# Mutations in a nanobody against Helicobacter acylphosphatase

Target, Helicobacter acylphosphatase: MKKRCEFLIFGKVQGVGFRRFVKYRVDKLNEESKVLSGNVCNLSDGSVRVIAQGEEEALEKLCKILEIGPIKSEVERIQSREIDIDESLNDFEILR

Starting nanobody, numbered sequentially along the chain: QVQLQESGGGLVQAGGSLRLSCAASGFTFQDYGMGWYRQAPGKEREFVAWIFDDGFIFYADSVKGRFTISRDNAKNTVYLQMNSLKPEDTAVYYCARDEFSEGTITYYWGQGTQVTVSS

All structures and outcomes here come from computational prediction, not from an assay.

## 1. Y107D

Under Y107D, the interface with the target is predicted to become weaker. In the starting design, Y107 of CDR3 hydrogen-bonds to target K64 and E67; with aspartate, no reliable binding pose emerges. The shorter side chain probably cannot bridge the pair, and its charge may repel E67.

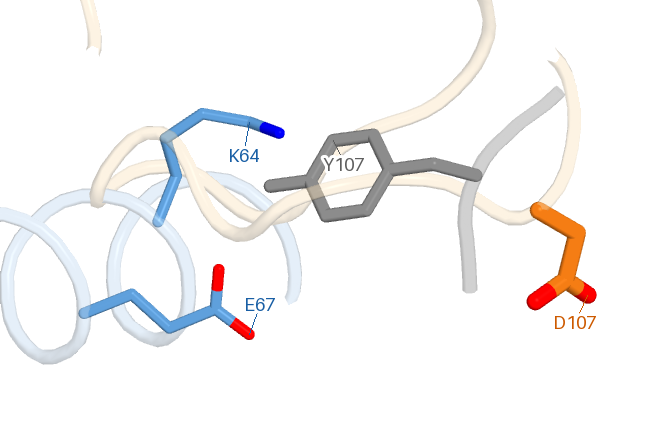
Y107D overlaid on the earlier pose near target K64 and E67, with the old side chain gray, the new one orange and target residues blue. Each close-up shows one of several predicted models, with close polar atoms joined by dashes; a bond that most other predictions lack is treated as absent in the text.

## 2. F52D

For the binder carrying F52D, modelled association is disfavored relative to the running best. F52 in CDR2 rests against target E60, K61 and K64, whereas the candidate cannot be placed with confidence. These charged target residues have hydrocarbon stems, which likely suit an aromatic ring better than a small carboxylate.

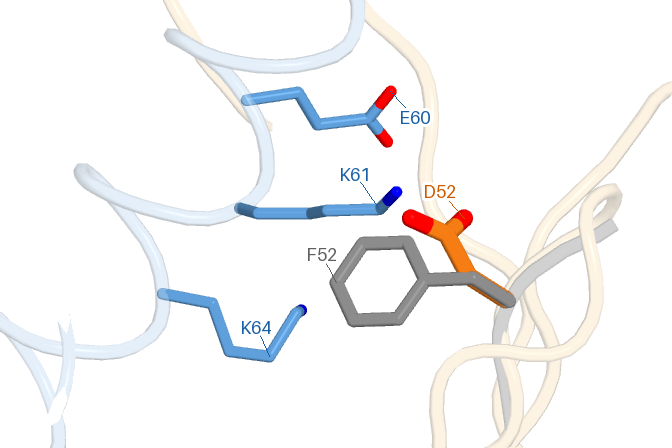
F52D overlaid on the earlier pose, with target E60, K61 and K64.

## 3. F56L

The F56L variant's predicted affinity is lower than that of the running best. F56 in CDR2 contacts L29 on a target helix, and with leucine the binding geometry is uncertain. Both side chains are hydrophobic, which suggests that the ring's reach or flat shape matters.

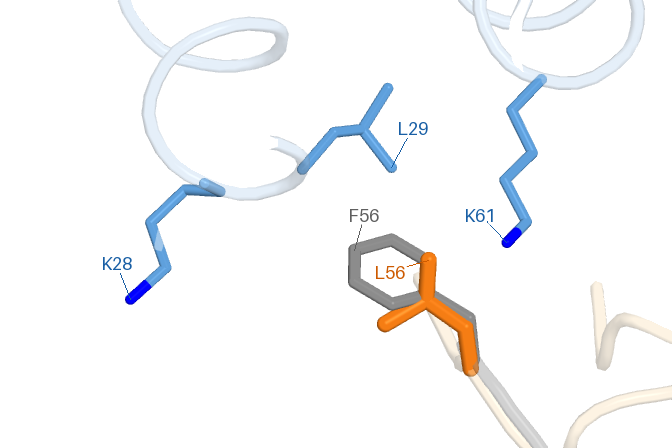
F56L overlaid on the earlier pose, with target K28, L29 and K61.

## 4. W50R

W50R gives a worse binder in the prediction. W50 in CDR2 lies against target K64, and the candidate yields no dependable complex. Arginine removes a broad aromatic face and would bring a positive charge beside the lysine, both plausible costs.

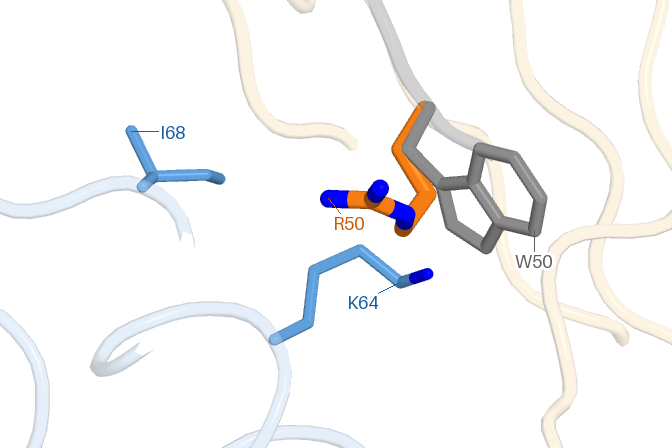
W50R overlaid on the earlier pose, with target K64 and I68.

## 5. F56I

Following F56I, the nanobody is expected to bind more weakly. The CDR2 ring that meets target L29 is again removed, and the pose is again unresolved. Isoleucine branches close to the backbone and may not extend far enough to replace it.

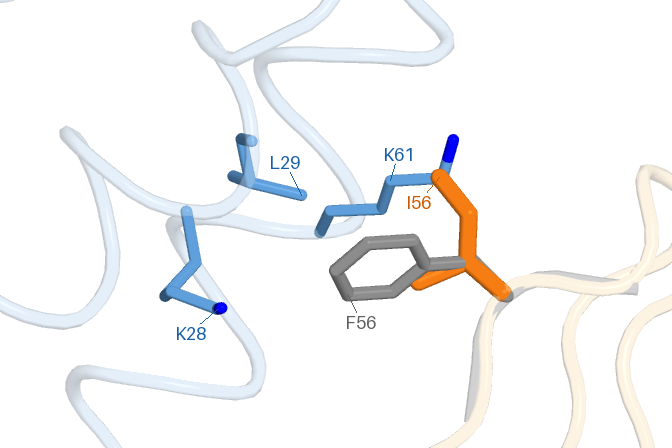
F56I overlaid on the earlier pose, with target K28, L29 and K61.

## 6. F56Y

F56Y can be regarded as an upgrade to predicted binding. Tyrosine keeps the contact with target L29 and adds one with target K61, while binder F58 gains a contact with target R25. A ring with a polar tip plausibly suits this mix of hydrophobic and basic neighbors. The candidate becomes the running best.

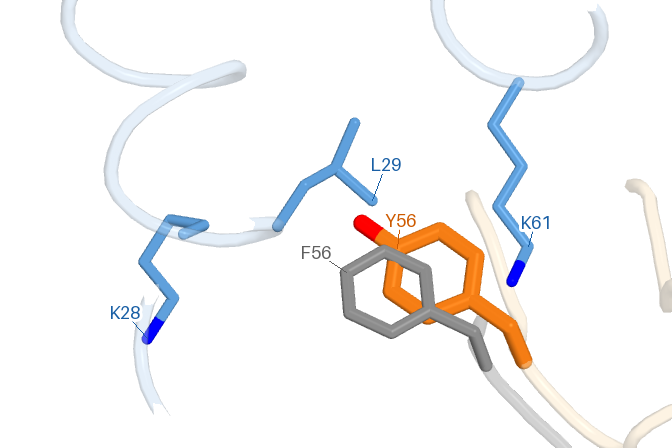
F56Y with target K28, L29 and K61.

## 7. Y107R

Under Y107R, the modelled interface becomes far weaker than that of the running best. The tyrosine that hydrogen-bonds to target K64 and E67 is gone, and no trustworthy pose remains. Arginine could pair with the glutamate but, unlike a hydroxyl, cannot accept a hydrogen bond from the lysine, which may explain the loss.

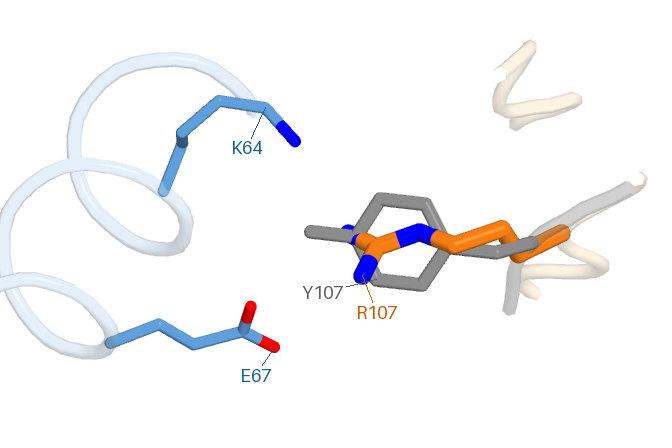
Y107R overlaid on the earlier pose, with target K64 and E67.

## 8. I105V

With I105V, computed association is strongly disfavored relative to the running best. I105 in CDR3 nestles against target C63, K64 and E67, while the valine variant has no well-defined placement. Valine is only one carbon smaller, so the fit here appears to depend closely on side-chain volume.

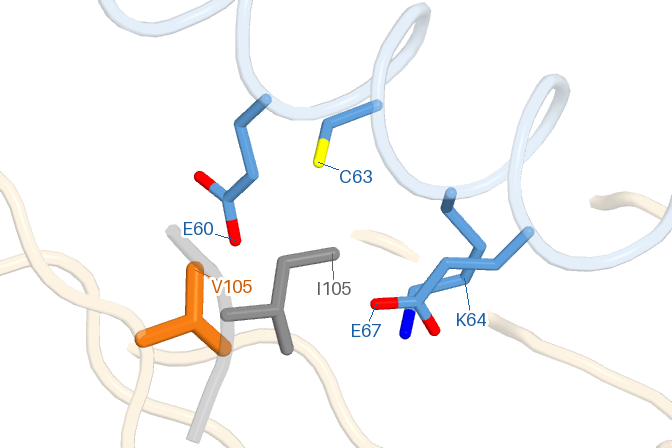
I105V overlaid on the earlier pose, with target E60, C63, K64 and E67.

## 9. W50D

The W50D variant's predicted affinity is far lower than that of the running best. Aspartate could in principle attract target K64, which the tryptophan contacts, yet no credible complex forms. Since both charges fare poorly at this CDR2 position, the large aromatic surface is probably what counts.

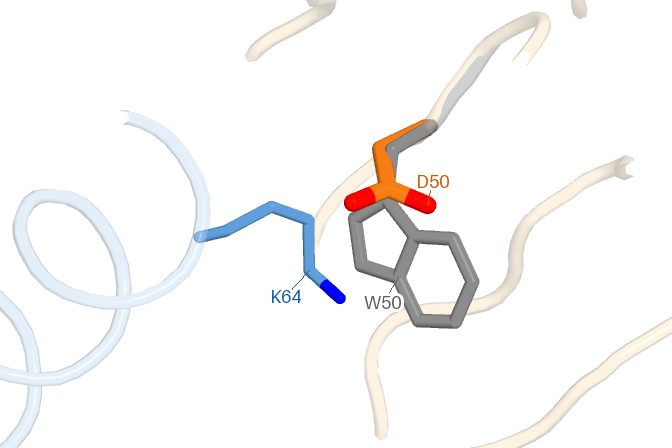
W50D overlaid on the earlier pose, with target K64.

## 10. F100L

F100L gives a much worse binder by computation. F100 in CDR3 spans target E56, L59, E60 and C63 along one helix, and leucine leaves the pose in doubt. The smaller side chain presumably cannot cover the same patch.

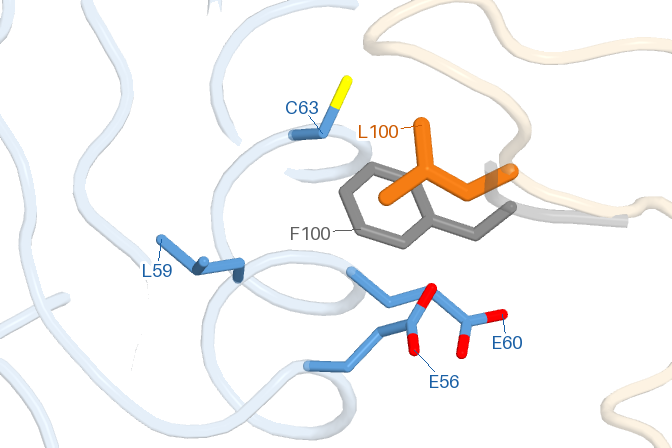
F100L overlaid on the earlier pose, with target E56, L59, E60 and C63.

## 11. D98S

Following D98S, the nanobody is predicted to bind more strongly. D98 in CDR3 forms a salt bridge with target K64 but also sits near the like charge of target E60. Serine gives up the bridge and hydrogen-bonds to E60 instead. Target K64 meanwhile gains two partners in the binder framework, a hydrogen bond with Y37 and packing against F47.

Relief of repulsion, together with these new contacts, apparently outweighs the lost ion pair. D98S joins F56Y in the running best.

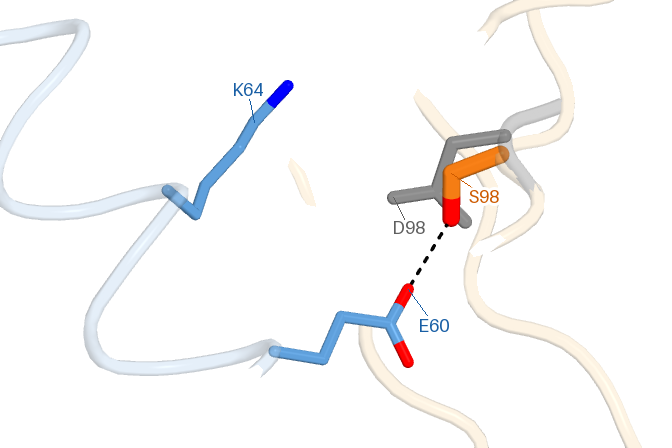
D98S with target E60 and K64.

## 12. Y107R

On the F56Y+D98S background, Y107R amounts to a large downgrade to predicted binding. The nanobody adopts a different pose, in which arginine hydrogen-bonds to the backbone of target E67 and V75. These bonds seem a poor substitute for the original arrangement, where tyrosine links target K64 and E67.

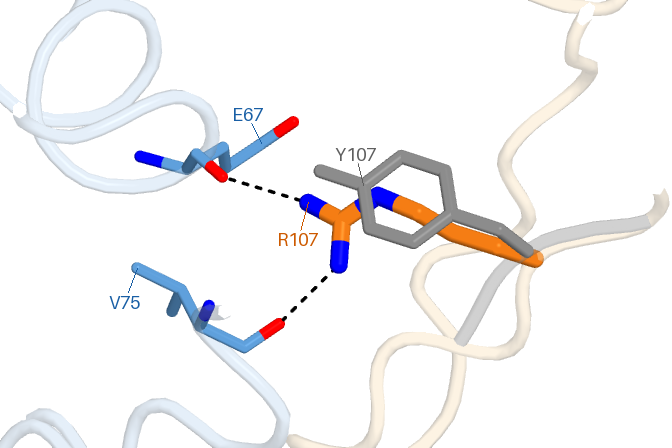
Y107R with target E67 and V75, the earlier binder overlaid on the new pose.

## 13. F52D

Under F52D, the interface is expected to become far weaker than that of F56Y+D98S. Without the CDR2 ring against target E60, K61 and K64, the binder again lacks a reliable pose. Lost packing and a new negative charge near E60 are both likely contributors.

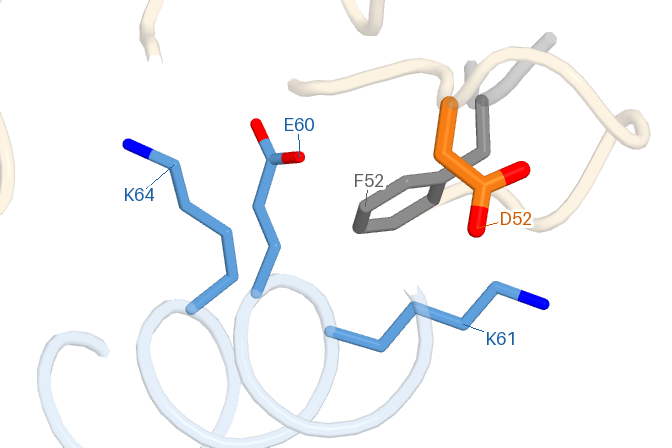
F52D with target E60, K61 and K64.

## 14. F58L

For the binder carrying F58L, predicted association is favored over the running best. Before the mutation, F58 in CDR2 touches target R25, I65 and I68; leucine instead meets target K64 and I65. A hydrogen bond between binder T104 and target S80 is also lost. Leucine may fit the helix surface more comfortably, but the contacts alone do not explain the gain. F58L is carried forward.

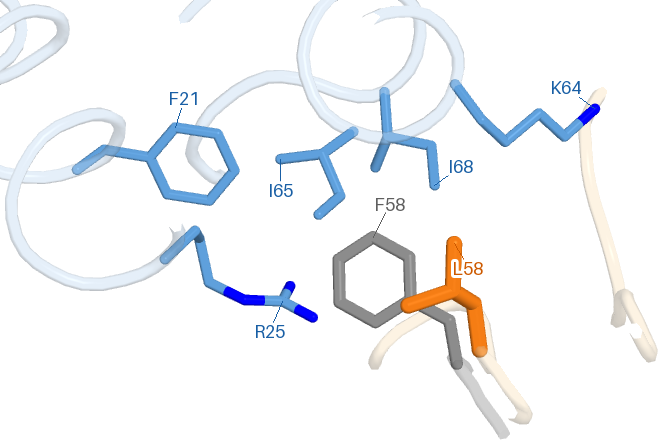
F58L with target F21, R25, K64, I65 and I68.

## 15. Y56F

The Y56F variant's computed affinity is about the same as that of the running best. In this background, Y56 contacts target L29 and K61 and also hydrogen-bonds to target R25. Phenylalanine keeps the packing without that bond, suggesting that the hydroxyl now adds little. The running best retains tyrosine.

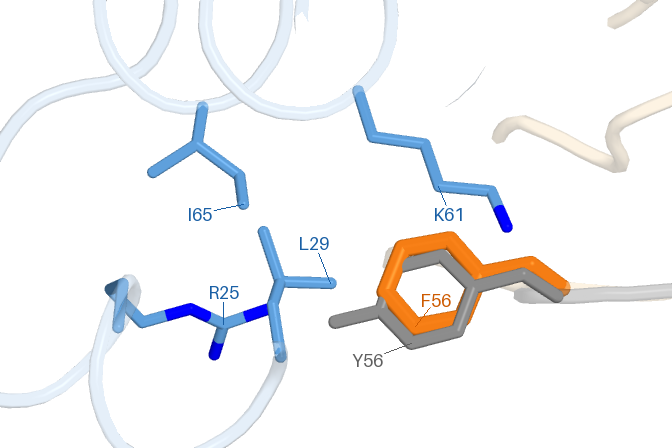
Y56F with target R25, L29, K61 and I65.

## 16. Y56I

Y56I gives a worse binder in the model. Isoleucine still touches target K61 but loses target L29 and R25. Nearby, binder L58 parts from target K64 and I65, although binder T104 regains its hydrogen bond to target S80. A ring at position 56 may therefore both reach L29 and help seat the rest of CDR2. The mutation is not kept.

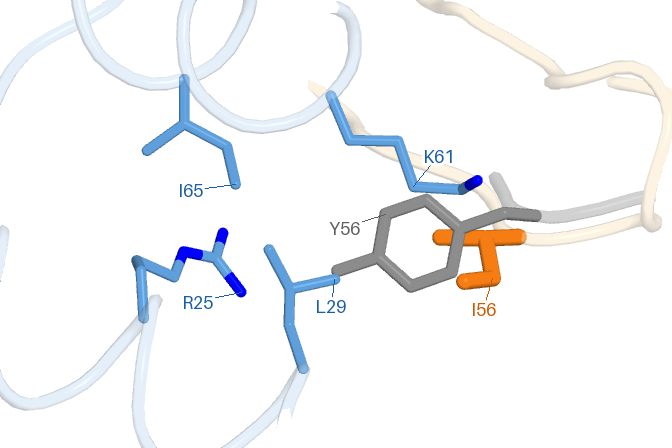
Y56I with target R25, L29, K61 and I65.

## Final design and target preferences

The best design overall is F56Y+D98S+F58L. It has a confidently modelled interface and is predicted to bind far better than the starting nanobody.

Final sequence: QVQLQESGGGLVQAGGSLRLSCAASGFTFQDYGMGWYRQAPGKEREFVAWIFDDGYILYADSVKGRFTISRDNAKNTVYLQMNSLKPEDTAVYYCARSEFSEGTITYYWGQGTQVTVSS

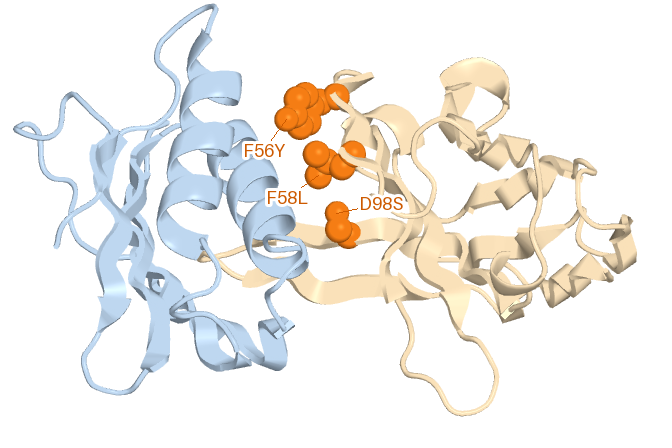
The final complex, with the target pale blue, the binder pale orange and the side chains changed by F56Y+D98S+F58L as orange spheres.

The predictions favor a binder that covers the target helix running through E60, K64 and I68 mainly with aromatic and aliphatic side chains, despite that helix's many charges. Target K64 is the hub: binder F47, W50, F52, L58 and I105 surround it, and Y37 and Y107 hydrogen-bond to it.

In CDR2, they favor aromatic residues at 50 and 52, leucine over phenylalanine at 58, and a ring at 56, where tyrosine and phenylalanine are comparable in the final background. In CDR3, they favor a small, neutral hydrogen-bonding residue such as serine at 98, phenylalanine at 100, isoleucine at 105 and tyrosine at 107.

The predictions argue against aspartate at binder positions 52 and 98, both near target E60, and against either charge at 50 or 107. They also disfavor aliphatic replacements for the rings at 56 and 100, and even a one-carbon trim of I105.